# Recognizing a dinitrogenase iron-molybdenum cofactor protein with a minibinder

The surface covered by the binder is a stretch of β-strands bordered by loops and a helix, where aromatic and aliphatic side chains lie among charged ones. It belongs to a Mycoplasmatota protein annotated as dinitrogenase iron-molybdenum cofactor, and the sequence may represent a single domain.

Target sequence: MKIALTCDHDMISEHFGHAPYFGIYEVKDNKYKLIEMIKSPGHQPGSLPKFLNELGINTLISGNMGDGAFRLFKEFGIEVIVGAKGRLDDVLKAFANGTLKSNNHVCTEHQHHHDHQH

Starting binder, 79 residues: SRYARLHRRLTRRFRRLQRRFLREARRRRKPQRDVDRVETKRAFAEALASQTDVDDEESYEDFRRAYRAFRRAFREFLR

Modelled complex:
Amino acid sequence: MKIALTCDHDMISEHFGHAPYFGIYEVKDNKYKLIEMIKSPGHQPGSLPKFLNELGINTLISGNMGDGAFRLFKEFGIEVIVGAKGRLDDVLKAFANGTLKSNNHVCTEHQHHHDHQH
Amino acid sequence: SRYARLHRRLTRRFRRLQRRFLREARRRRKPQRDVDRVETKRAFAEALASQTDVDDEESYEDFRRAYRAFRRAFREFLR
């Protein structure tokens, strides 16, 4: 299966929209292999989910994510693991072993909380 | 493990090369396109260098290939 991670150096990027890179990995047989590190194409609301959908990924593993982006991934049929943090290697091992859990809490942009709390 | 030791040794080489690149990128004031070309290779190699528990030949060879790609791109950058 092909997955994407939000990457900032060797760590999960804490905010989906601010990720400098997306790491594209193949996951098979409890193993993972890096296929490509893609520099983010720059961000406008909604542009990153469309870009990632065109890469043909099955799953996105991300830090915090806004409700709009999460909804678009759902519409595209891309599974999203939200609230991941820590080292890429640790997150990838947990995903490949089936122990990585999604945080179902996503940020709302207008009515839930202030942006700088993310 | 033999590949764990080889991986750690190559990681030290990678970190030294990375430091040289970052220093030269500031010093030389090359167009951002030229910096980005090397930086993409550096980012790929960094992700592999950061893997722990590397214990097989294929994983080590992938890292070695990525390191060499970064090194080649950096050498071209210096010309």

The binder meets this surface with helix 2, the following loop and helix 3. All structures and binding effects described here are computed, and none is measured. Each variant is compared with its parent, the best design up to that point.

## 1. T40->V and Q51->Y

Together, T40->V and Q51->Y give a large predicted loss. In the parent, T40 of helix 2 grazes the target's Y21 and M37, while Q51 in the loop rests against the target's Y32. The variant has no reliable docked arrangement, so neither mutation can be singled out.

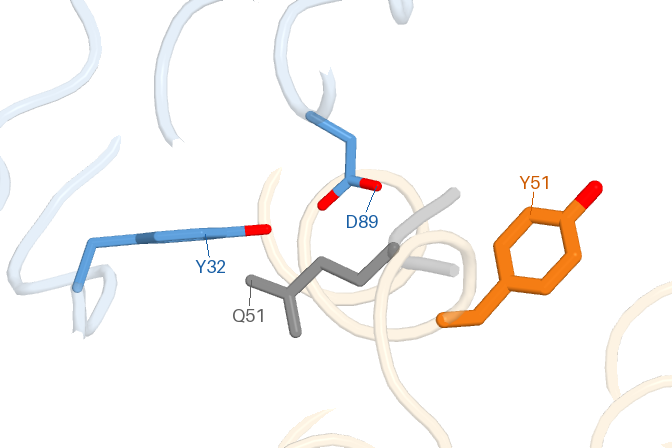
Q51->Y overlaid on the parent's pose near Y32 and D89, with the old side chain gray, the new one orange and target residues blue. The close-ups each come from a single predicted structure, whose polar contacts are dashed; the text counts only contacts that most of the models share.

## 2. F44->K

With F44->K in helix 2, the design is predicted to bind worse. The phenylalanine lies across target strand residues L34 through M37, whereas lysine hydrogen-bonds to the I35 backbone. Binder E39 gains a hydrogen bond to Y21, and A43 and A47 reach M37, but E46 and S50 lose contacts with the target's loops. These gains apparently do not repay the lost packing.

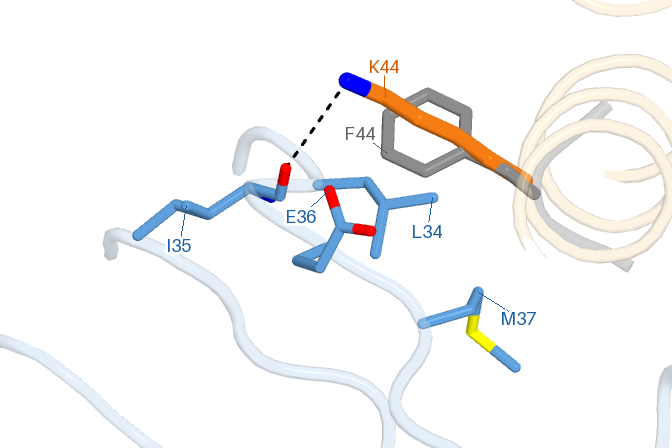
F44->K beside target L34, I35, E36 and M37.

## 3. E58->W

Predicted affinity is lower after E58->W in helix 3. The glutamate forms a salt bridge with the target's K33, which tryptophan only brushes. The ring probably offers too little contact to replace the charge pair.

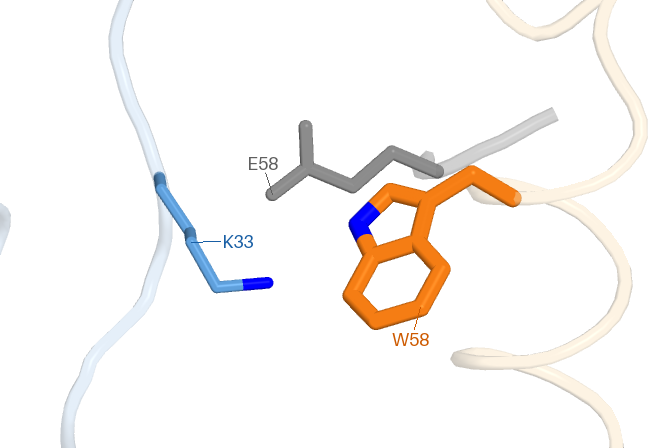
E58->W beside target K33.

## 4. A43->Q and D62->E

The combination of A43->Q and D62->E is predicted to destabilize the complex severely. In the parent, A43 of helix 2 sits against the target's Y21, and D62 of helix 3 pairs with the target's K33. Both replacements are longer and might disturb the fit, but the variant cannot be placed with confidence and the cause stays open.

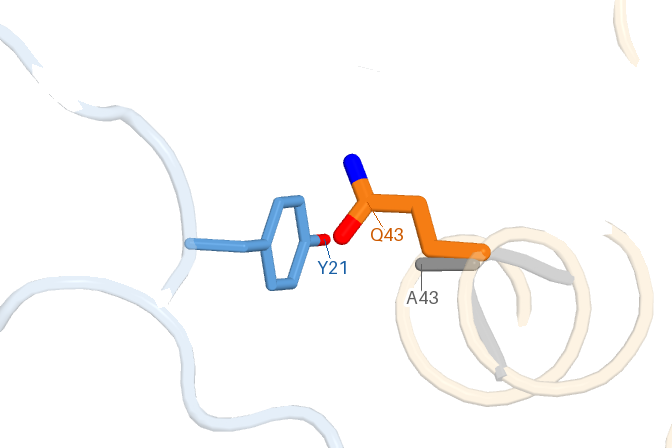
A43->Q overlaid on the parent's pose near target Y21.

## 5. T52->M

The loop mutation T52->M is predicted to be very harmful. Threonine hydrogen-bonds to the target's D89 and K93 through both its backbone and its side chain. Methionine is longer and has no hydroxyl, which plausibly explains why no dependable binding mode emerges.

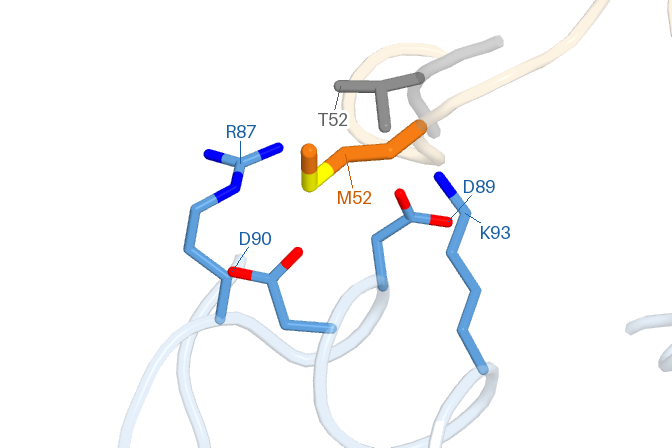
T52->M overlaid on the parent's pose near target R87, D89, D90 and K93.

## 6. A43->G and E46->I

A large predicted loss follows A43->G and E46->I, both in helix 2, and the binder's placement becomes uncertain. Glycine removes the methyl group that meets the target's Y21 and tends to loosen helices. Isoleucine cannot make the hydrogen bond that E46 forms with the target's H9. Either mutation could be responsible.

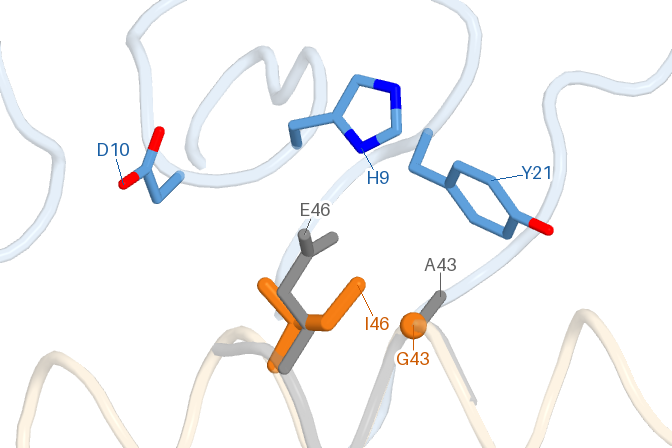
A43->G and E46->I overlaid on the parent's pose near target H9, D10 and Y21.

## 7. F44->K and A47->V

Carrying F44->K and A47->V in helix 2, the variant is predicted to bind better and becomes the parent. Lysine again trades the broad phenylalanine contact for a hydrogen bond to the target's I35 backbone, and here also lies along M37. Alanine only skims the target's Y25, L34 and M37, whereas valine nestles against L34, M37 and L88. Elsewhere, binder E39 and Q51 gain hydrogen bonds to Y21 and Y25 respectively, while T52 loses those to D89.

Since F44->K alone is a predicted loss, valine makes the difference, probably by filling a hydrophobic hollow. Whether it needs the lysine is untested.

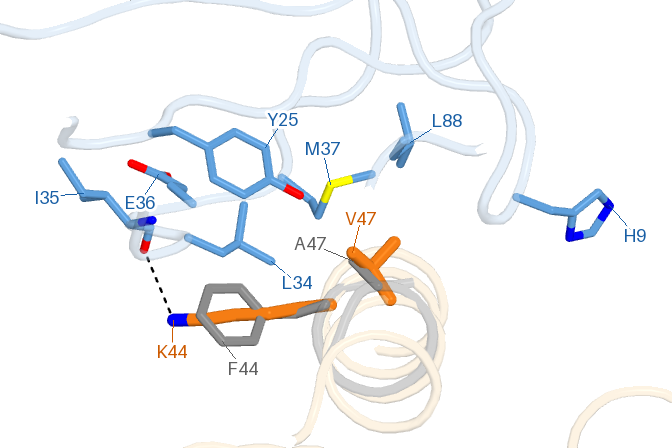
F44->K and A47->V among target Y25, L34, I35, M37 and L88.

## 8. V47->S

Predicted affinity is far lower with V47->S, and no convincing complex is modelled. Serine is smaller than valine and polar, so it would leave the target's L34, M37 and L88 poorly covered and put a hydroxyl in nonpolar surroundings.

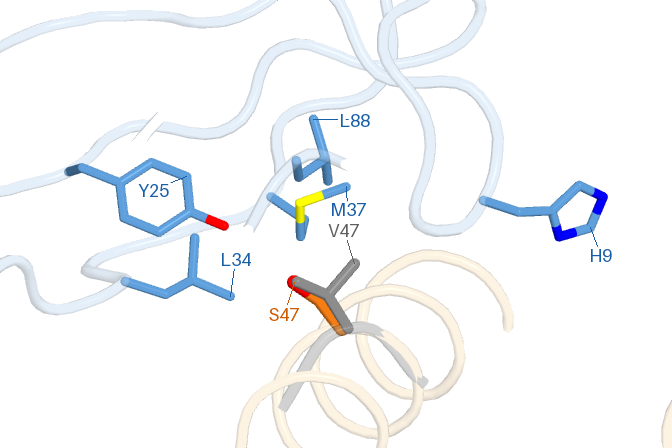
V47->S overlaid on the parent's pose near target L34, M37 and L88.

## 9. D53->N

The loop mutation D53->N is predicted to be harmless, with no clear gain, and is not kept. Although D53 pairs with the target's K93 in the starting design, it has no persistent contact in this parent, and neither does asparagine. The charge seems dispensable in this setting.

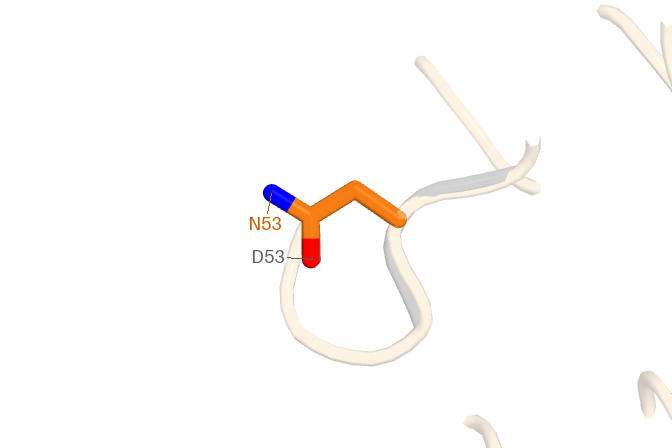
D53->N, with no target residue near enough to draw.

## 10. D62->Y

In helix 3, D62->Y is predicted to stabilize the complex and is carried forward. The parent's aspartate by now makes only glancing contact with the target's K33. Tyrosine lies against that lysine and hydrogen-bonds to the L34 backbone, while binder A43 gains contact with M37. The likely advantage is reach, with a ring to cover the lysine's hydrocarbon stem and a hydroxyl to meet the strand.

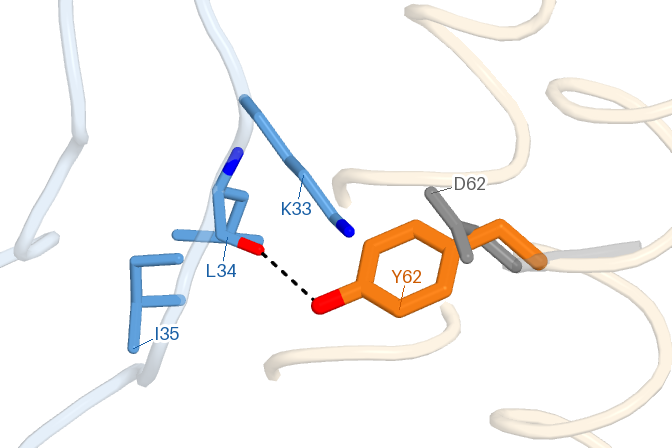
D62->Y beside target K33, L34 and I35.

## 11. S59->A

The variant with S59->A in helix 3 is predicted to bind worse. Neither side chain keeps a lasting contact with the target, so the interface contacts do not explain the result.

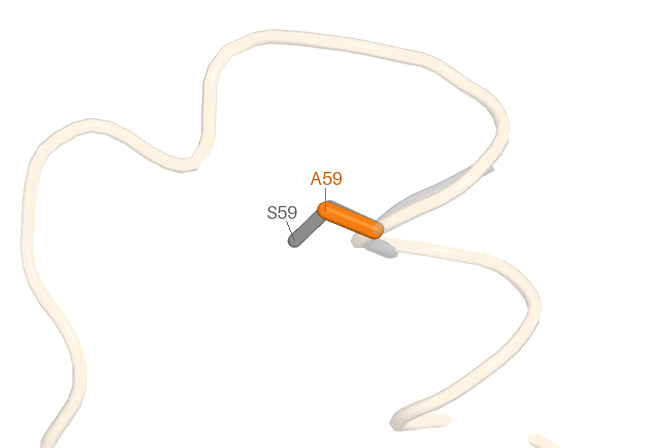
S59->A, with no target residue within drawing range.

## 12. Q51->V

For Q51->V in the loop, the predicted loss is large. Glutamine and valine alike only graze the target's Y32 and D89, leaving no contact change to account for it. The loop may need glutamine's flexibility or polarity, an idea that also fits the tyrosine in variant 1 but remains conjecture.

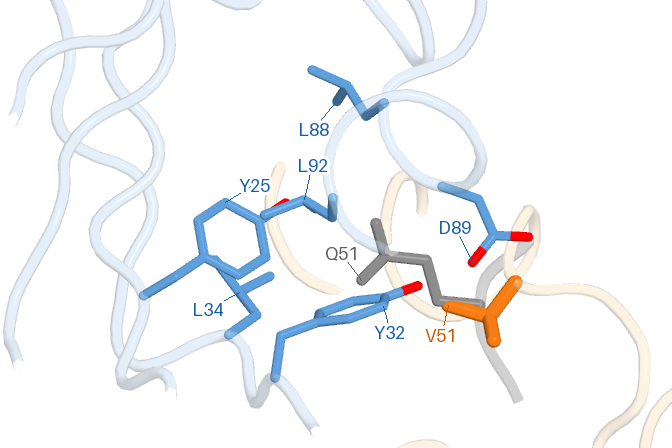
Q51->V near target Y25, Y32, L88 and D89.

## 13. V47->W

V47->W is predicted to destabilize the complex strongly, leaving no trustworthy docked structure. Tryptophan is hydrophobic but probably too large for the space valine occupies among the target's L34, M37 and L88. Taken with alanine and serine, this suggests a site that selects for size as well as nonpolar character.

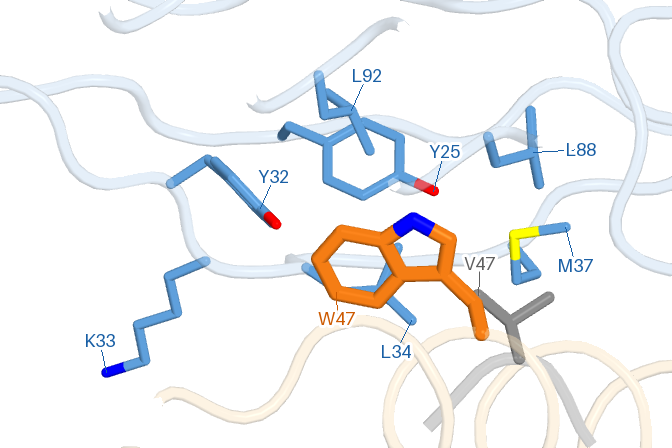
V47->W among target Y25, L34, M37 and L88.

## 14. R42->M

The helix 2 mutation R42->M brings a predicted gain and passes into the parent. Neither residue engages the target consistently. Nearby, binder E39 now hydrogen-bonds to the target's Y21 through its backbone instead of its side chain. The effect may be indirect, and the contacts do not establish its cause.

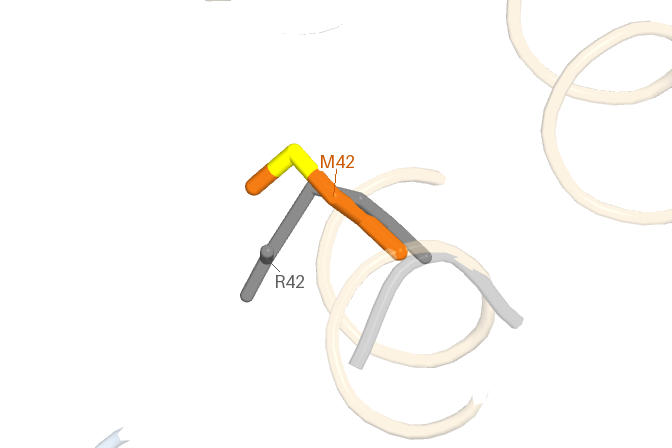
R42->M, with no target residue close enough to show.

## 15. A43->W

With A43->W, the binder is predicted to bind much worse. Tryptophan keeps alanine's contacts with the target's Y21 and M37 and adds H9, but its neighbors suffer. Binder E39 and E46 lose their hydrogen bonds to Y21 and H9 respectively, and K44 leaves M37. The ring appears to crowd a close fit. Alanine may be the best size here, consistent with the glutamine and glycine variants, although each of those carries a second mutation.

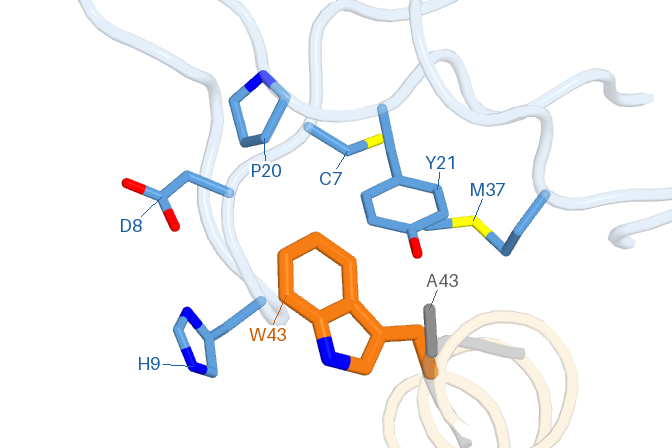
A43->W among target H9, P20, Y21 and M37.

## 16. D36->L and D53->R

The pair D36->L and D53->R is predicted to be harmful. Leucine in helix 2 still touches the target's K39 but cannot form aspartate's salt bridge. In the loop, D53 pairs with the target's K93 again in this parent, whereas arginine merely brushes Y32. The backbone hydrogen bond from binder E39 to Y21 also disappears. Lost charge pairing is a reasonable explanation, though the two mutations cannot be separated.

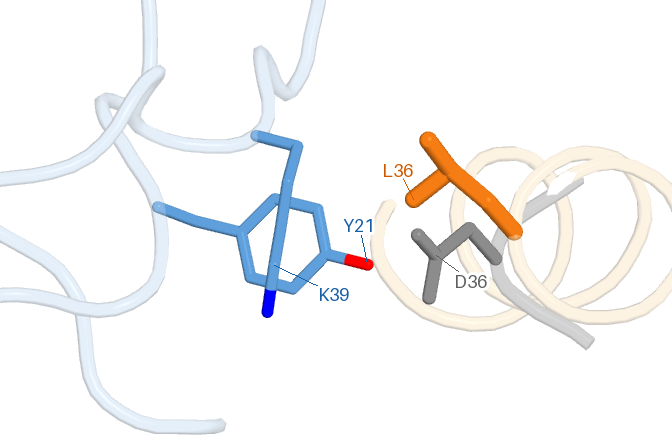
D36->L near target Y21 and K39.

## What this target asks of a binder

The best design overall is variant 14, which carries R42->M, F44->K, A47->V and D62->Y. It is predicted to bind far better than the starting design, and its interface is modelled with confidence.

Final binder: SRYARLHRRLTRRFRRLQRRFLREARRRRKPQRDVDRVETKMAKAEVLASQTDVDDEESYEYFRRAYRAFRRAFREFLR

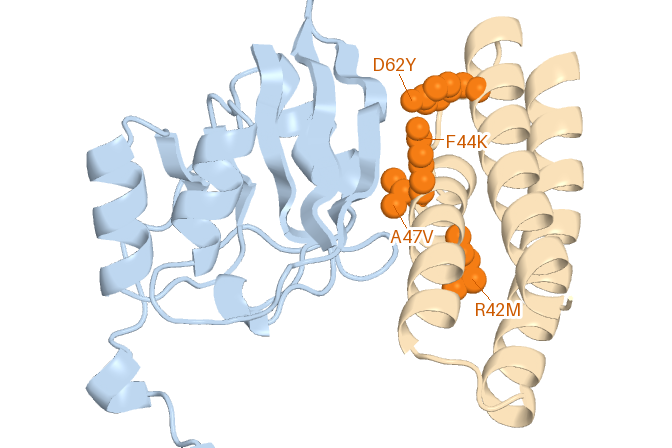
The final complex, with the target pale blue, the binder pale orange and side chains that differ from the start as orange spheres.

At the center, the predictions favor a compact nonpolar face on helix 2. Binder V47 fits against the target's L34, M37 and L88, with A43 against Y21 and M37 and L48 against L34. Binder K44 and Y62 hydrogen-bond to the target's strand backbone at I35 and L34, although lysine at 44 is favored only in company with V47.

Around the rim, the favored design keeps polar partners. Binder T52 bonds to the target's D89 and K93, E46 to H9, and the backbones of E39 and S50 to Y21 and R87. Binder D36 and D53 pair with the target's K39 and K93, though the D53 bridge comes and goes. The predictions also prefer M42, Q51 and S59 in the binder, for reasons the contacts leave unclear.

They argue against tryptophan at binder positions 43, 47 and 58, serine at 47, methionine at 52 and valine at 51. A larger side chain is favored where it fills available space or reaches a bonding partner without displacing its neighbors.